Scientist: The target is a UspA domain-containing protein, with this sequence: MKILLAVDGSEYTRKMLDYVAAQRALFDNSHEYTVFNAQTPLPNHAASVVGSQATQDYYREEAQKVLEPAVAALSSRGLRASGTWKAGSAGETIGDFADQNGYDLVIMGSHGHGALGRLVMGSVANRVLAHSKVPVLLVR

The starting nanobody, numbered sequentially along its chain, is: QVQLQESGGGLVQAGGSLRLSCAASGNISNILLIGWYRQAPGKEREFVAGIIGERLHYADSVKGRFTISRDNAKNTVYLQMNSLKPEDTAVYYCAALDAVEATVYWGQGTQVTVSS

Backbone model:
């Protein structure tokens, strides 16, 4: 199976990764794992000022701060995963990426950080479900 | 809670066939994934075949030889194993993943032994 692990660097993401690693008998290395980060887009005026290349470099750097620890945490528990990212609203971007790349399951934390760093209950998950037919597992 | 009961294991000669059954009971309305894993002596448990949503999945080692199916009226998942090889010798476990509580359930396992 192709399994998408949606991450945002929050403690809920860390709980989700710990869950997947603890259920290692079910989530074995016969499945393909991708750690995925949806980067919140810069406002249009800021993106215009810095240009497209600088905007993409910023997204890549911010995404790697989330992706690298997540991949390392899984690797330290014997789970092989790759990391990738896309800029966009979290729910739509996760849903579209999962559908367009033939994922069989999306696993995500039940909560995450919204745009101002506030805890956002379930809104990203609801938007993934509305945007995609791919089954979603929420880990609390 | 979900209970899983496997049946249909046994001893069979290479090239033979077996059909495993997994009867699911309890609070099964939220099962996201149901399928089969196996564990050979001295090896880790590995995925064999599974149903997630309406999609069927197979490990590369069993594609074309094994068929997973379900009977929703009986809440039972089947694994038809054809062209069995000595390498298929293992304890076969039924597994289920509850989408709501993210709980993994395992059956007790059924032994499959393929003699050469």
């Amino acid at each position: 199976m192709k399994i998408l692990l949606a991450v945002d660097g929050s403690e809920y993401t860390r709980k989700m990764l710990d869950y997947v690693a603890a259920q290692r008998a079910l989530f074995d290395n016969s499945h393909e794992y991708t750690v995925f980060n949806a980067q919140t887009p810069l406002p249009n005026h800021a993106a215009s000022v810095v240009g497209s290349q600088a905007t993409q470099d910023y997204y890549r750097e911010e995404a790697q701060k989330v992706l690298e620890p997540a991949v390392a945490a899984l690797s330290s528990r014997g789970l092989r995963a790759s990391g990738t990212w896309k800029a966009g609203s979290a729910g739509e971007t996760i849903g579209d990426f999962a559908d367009q790349n033939g994922y069989d399951l999306v696993i995500m934390g039940s909560h995450g950080h919204g745009a101002l760093g506030r805890l956002v209950m379930g809104s990203v998950a609801n938007r993934v479900l509305a945007h995609s037919k791919v089954p979603v597992l929420l880990v609390r | 809670q979900v209970q899983l009961q496997e049946s249909g294991g046994g001893l069979v000669q290479a090239g033979g066939s077996l059909r495993l059954s997994c009867a699911a009971s309890g609070n099964i309305s939220n099962i996201l994934l149901i399928g089969w894993y196996r564990q050979a002596p001295g090896k880790e448990r590995e995925f064999v075949a599974g149903i997630i949503g309406e999609r069927l999945h197979y490990a590369d080692s069993v594609k074309g030889r094994f068929t997973i199916s379900r009977d929703n009226a009986k809440n039972t998942v089947y694994l038809q194993m054809n062209s069995l090889k000595p390498e298929d010798t293992a304890v076969y476990y039924c597994a289920a993943l509850d989408a709501v509580e993210a709980t993994v359930y395992w059956g007790q396992g059924t032994q499959v032994t393929v003699s050469s």

Colleague: All the structures and binding outcomes we discuss come from computation, and none from measurement.

Scientist: What happens with A102→Y, in the binder's CDR3?

Colleague: The calculation strongly disfavors it, so the starting design remains the current lead. Alanine rests against target Y19 and L137, and its backbone hydrogen-bonds to Y19. With tyrosine, the model cannot place the binder reliably, perhaps because the ring is too bulky for that space.

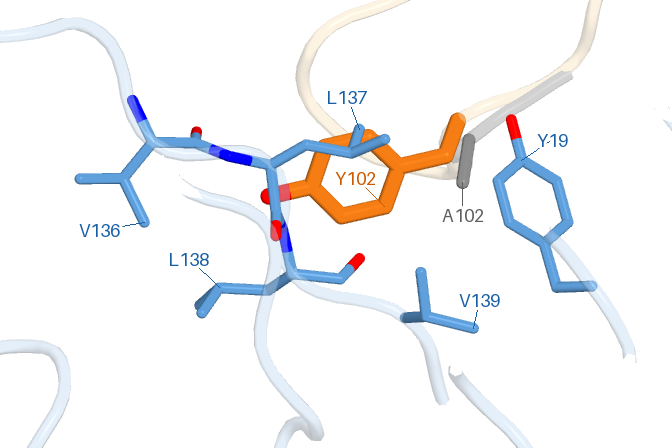
A102→Y is overlaid on the earlier design's pose, with the old side chain gray, the new one orange, and target Y19 and V136 to V139 blue. Dashes in these pictures mark polar contacts in a single prediction; a bond that most other predictions lack is treated as absent in the text.

Scientist: And A102→L?

Colleague: That design is more likely to bind, by the model, and becomes the current lead. Leucine keeps alanine's contacts and also reaches target V139, probably filling more of the hydrophobic space between helix and strand. Elsewhere, binder V100 gains a backbone hydrogen bond to target R140, while binder L32 and I52 lose touch with target P135 and D104, respectively.

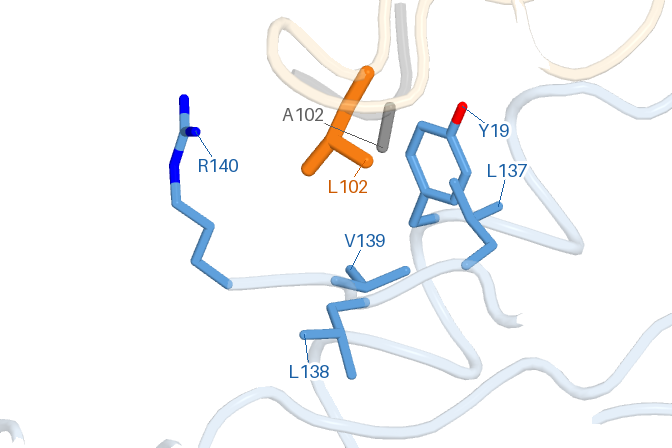
A102→L is shown with target Y19, L137, L138, V139 and R140.

Scientist: How does L97→V fare, also in CDR3?

Colleague: It is heavily disfavored, and L97 stays. Leucine spans target L26 in a loop and L137 in a strand, whereas the valine design has no dependable predicted arrangement. Valine may be too short to bridge them.

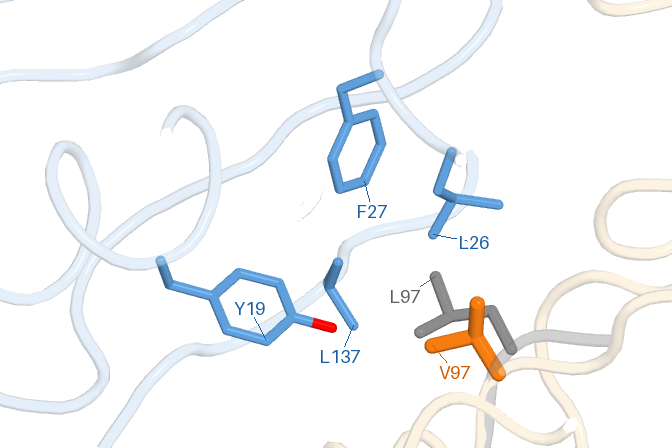
L97→V appears among target Y19, L26, F27 and L137.

Scientist: What about L32→M, in CDR1?

Colleague: The calculation sees little difference, so the current lead keeps leucine. Methionine preserves the contact with target L137 and adds V136. A flexible hydrophobic chain seems acceptable on this strand, though the added contact brings no evident benefit.

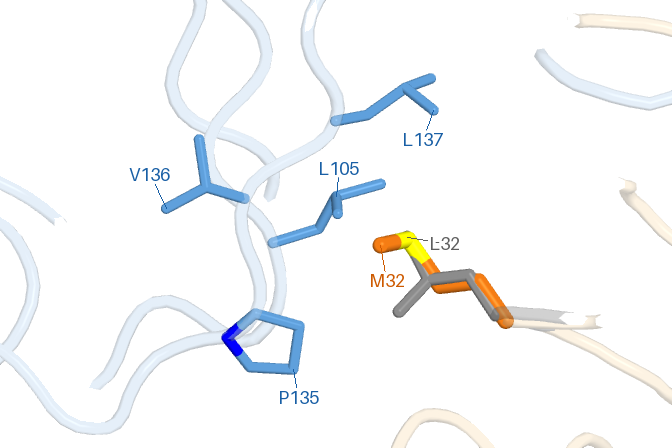
L32→M is shown beside target L105, P135, V136 and L137.

Scientist: And L32→I?

Colleague: By the model, it is less likely to bind, and it is dropped. Isoleucine meets target P135 instead of L137. It is similarly hydrophobic, but branching next to the backbone may steer it away from the more useful partner.

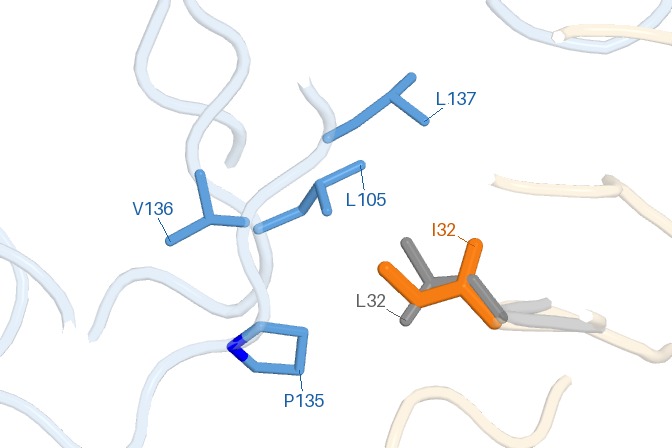
L32→I is drawn with target L105, P135, V136 and L137.

Scientist: Back in CDR3, what does L102→Q do?

Colleague: It makes binding far less likely in the model, so leucine stays. Glutamine retains the backbone hydrogen bond to target Y19 and the packing against Y19 and V139. It even adds a hydrogen bond to the backbone of target R140, but loses L137. That bond apparently cannot repay the cost of putting a polar amide in a hydrophobic site.

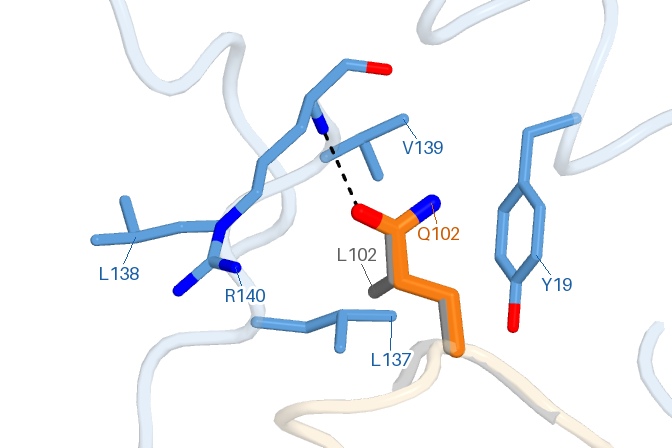
L102→Q appears with target Y19, L137, L138, V139 and R140.

Scientist: How about V104→N, further along that loop?

Colleague: The calculation disfavors it, and valine is retained. Valine lies against target Q23 and L26, while asparagine keeps L26 and hydrogen-bonds to Q23. Shedding water from an amide beside a leucine may cost more than the bond returns.

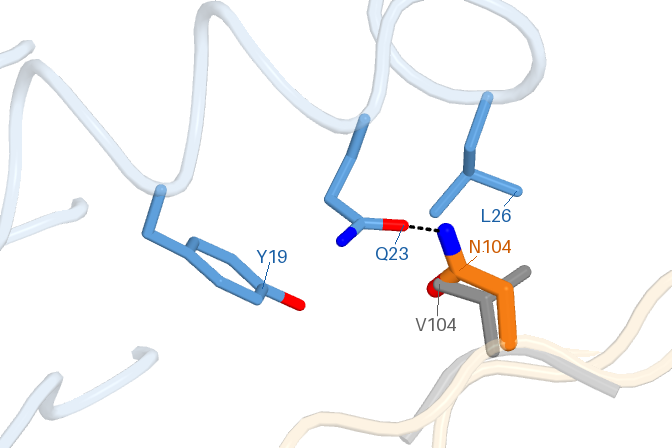
V104→N is shown near target Y19, Q23 and L26.

Scientist: What comes of L102→I?

Colleague: This design is much less likely to bind, by the model, and is set aside. Leucine's fit against target Y19, L137 and V139 gives way to an uncertain placement of the binder. Since the two side chains are isomers, the site seems to select for shape as well as hydrophobicity.

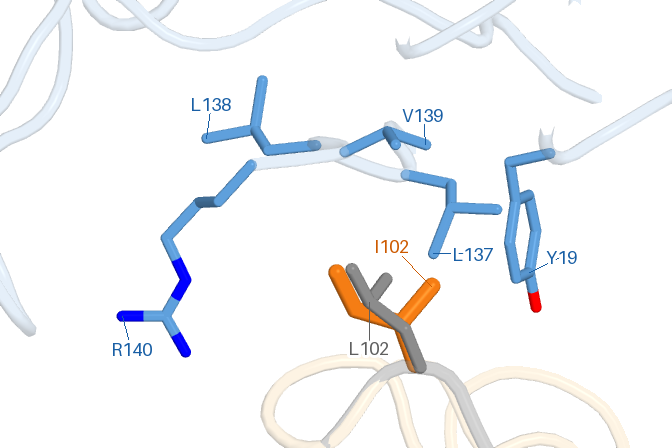
L102→I is drawn beside target Y19, L137, L138, V139 and R140.

Scientist: In CDR2, what about I52→V?

Colleague: It is favored by the calculation and joins A102→L in the current lead. Isoleucine touches target M1 and P135, and valine keeps both while adding L105. The smaller side chain may settle more closely into this nonpolar patch.

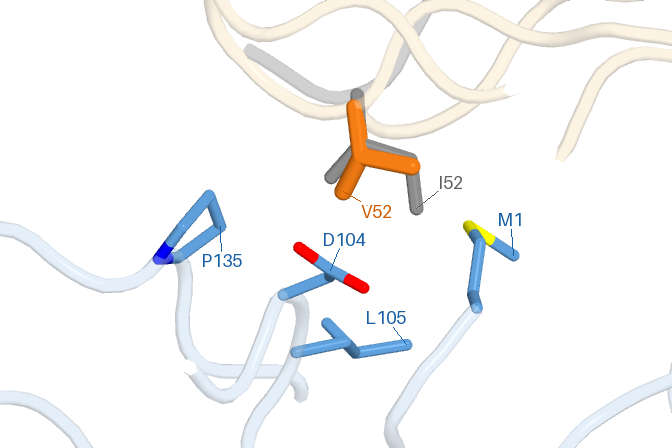
I52→V appears among target M1, D104, L105 and P135.

Scientist: How does L32→R come out?

Colleague: It is strongly disfavored, leaving the current lead unchanged. Leucine sits on target L137, but with arginine the model finds no convincing way to dock the binder. A charged group is probably costly to bury against that hydrophobic strand.

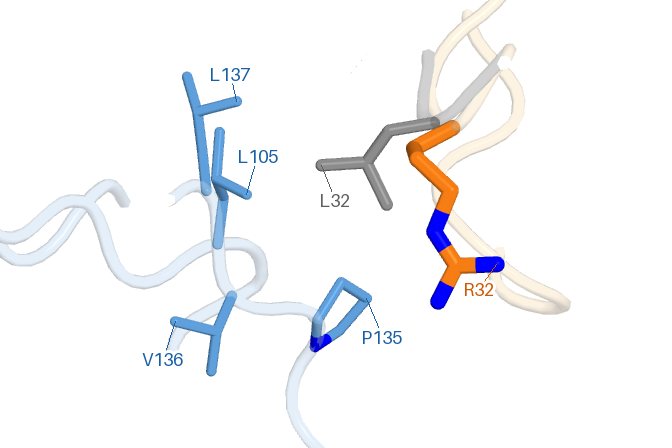
L32→R is overlaid on the earlier design's pose, beside target L105, P135, V136 and L137.

Scientist: And next door in CDR1, L33→V?

Colleague: Predicted binding becomes far less likely, so L33 stays. Leucine only grazes target M1 and L26, and valine makes no lasting contact. Such a small loss does not explain so large an effect.

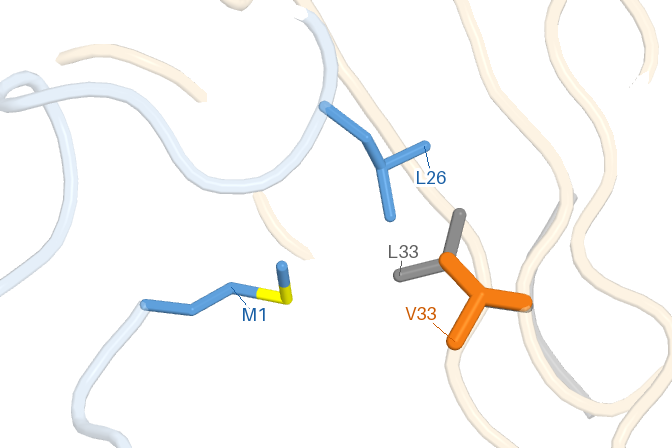
L33→V is shown with target M1 and L26.

Scientist: What does H57→V do in CDR2?

Colleague: The calculation strongly favors it, and it is carried into the current lead. Both residues lie against target M1 and D104, but valine gives up histidine's hydrogen bond to D104. Binder L33 now packs against target M1, and binder Y37 against target H31. Meanwhile, binder F47 loses its backbone hydrogen bond to target D28, and binder V52 loses target M1. A compact nonpolar residue may let this region seat better, though the mixed changes leave the cause uncertain.

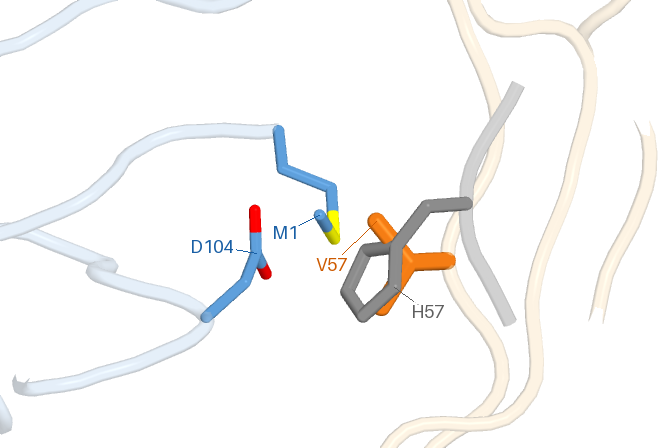
H57→V is drawn beside target M1 and D104.

Scientist: What about V104→G, in CDR3?

Colleague: The prediction is essentially unchanged, and valine stays. Glycine only brushes target Q23 and L26, where valine packed, but binder L97 gains target F27, which may compensate. The earlier asparagine penalty therefore seems to come from adding an amide more than from removing valine.

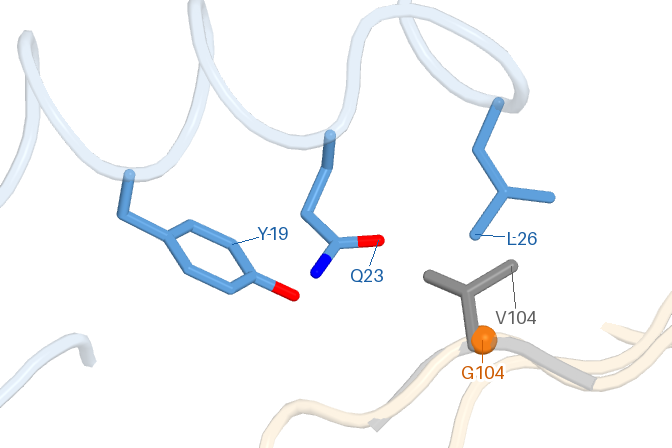
V104→G appears near target Y19, Q23 and L26.

Scientist: And A99→M, in the same loop?

Colleague: It is neither favored nor disfavored, so alanine remains. Both residues just skim target L137 and L138, suggesting that the longer chain finds no pocket to fill.

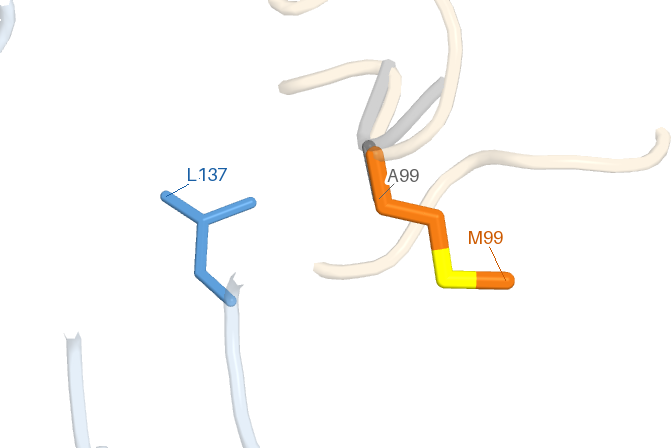
A99→M is shown with target L137.

Scientist: How does I28→T fare, in CDR1?

Colleague: By the model, it is about as likely to bind as the current lead, and it is not adopted. Neither residue has a persistent partner on the target, which probably explains why the added polarity matters little.

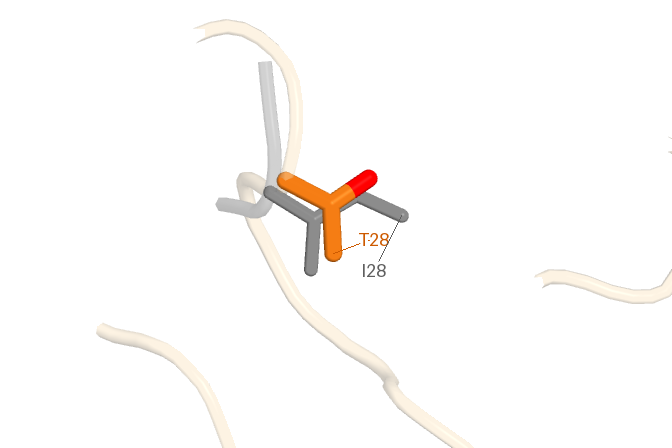
I28→T is shown with no target residue near enough to draw.

Scientist: What happens with T103→I, in CDR3?

Colleague: The calculation is indifferent, and threonine is kept. Either residue makes only glancing contact with target Y19, so the extra hydrophobic surface seems to go unused.

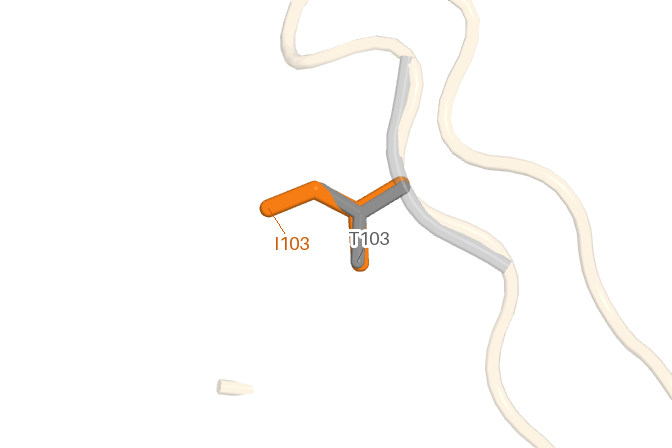
T103→I appears with no target residue within drawing range.

Scientist: And L33→P, in CDR1?

Colleague: That replacement is sharply disfavored and is not kept. Proline loses leucine's contact with target M1, and neighboring binder L32 shifts from target L137 to P135. Its constrained backbone may distort the loop. Taken with the valine result, this suggests that leucine's reach or its support of the loop matters.

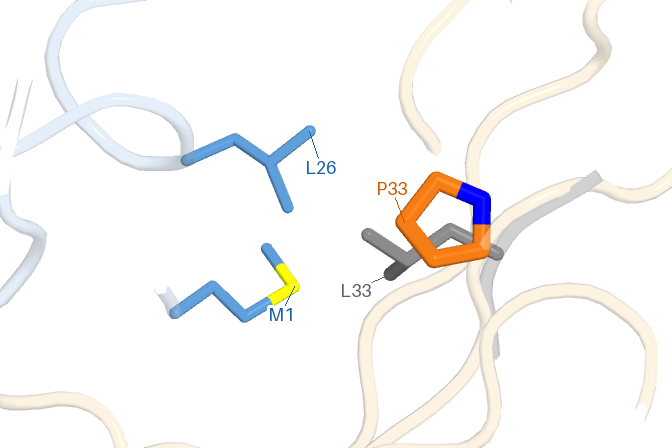
L33→P is drawn with target M1 and L26.

Scientist: Which design comes out best overall?

Colleague: The one carrying A102→L + I52→V + H57→V. By the model, it is far more likely to bind than the starting design, and its interface is predicted with confidence. Its sequence is: QVQLQESGGGLVQAGGSLRLSCAASGNISNILLIGWYRQAPGKEREFVAGIVGERLVYADSVKGRFTISRDNAKNTVYLQMNSLKPEDTAVYYCAALDAVELTVYWGQGTQVTVSS

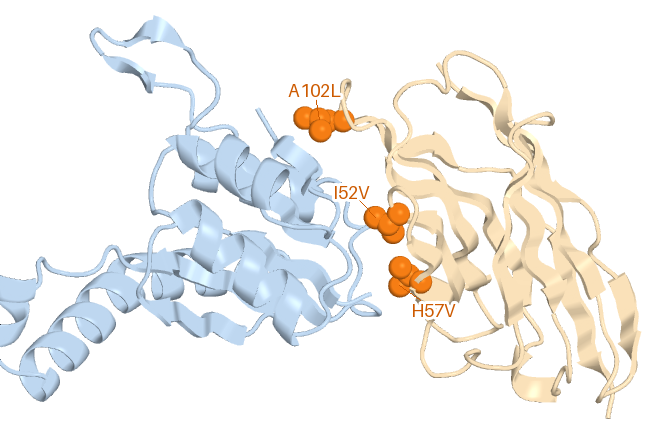
The whole final complex shows the target in pale blue and the binder in pale orange, with A102→L + I52→V + H57→V as orange spheres.

Scientist: So what does this target want from a binder?

Colleague: The predictions favor hydrophobic side chains of the right shape. Binder leucines 32, 97 and 102 converge on target L137, with L97 also reaching target L26 and L102 reaching target Y19 and V139. Leucine is also preferred at binder position 33, beside target M1. In CDR2, compact valines are favored at 52, against target L105 and P135, and at 57, against target M1 and D104. Binder framework residues Y37, F47 and W106 engage the target loop from A25 to H31, though no replacement tests them.

The calculations argue against charge at binder position 32, amides at 102 or 104, tyrosine at 102 and proline at 33. They also disfavor the beta-branched substitutes tried for the four leucines: isoleucine at 32 and 102, and valine at 33 and 97. Methionine at 32, glycine at 104 and the peripheral replacements at 28, 99 and 103 are tolerated without gain. At the positions explored, well-fitted nonpolar packing appears to do more for predicted binding than an extra side-chain hydrogen bond.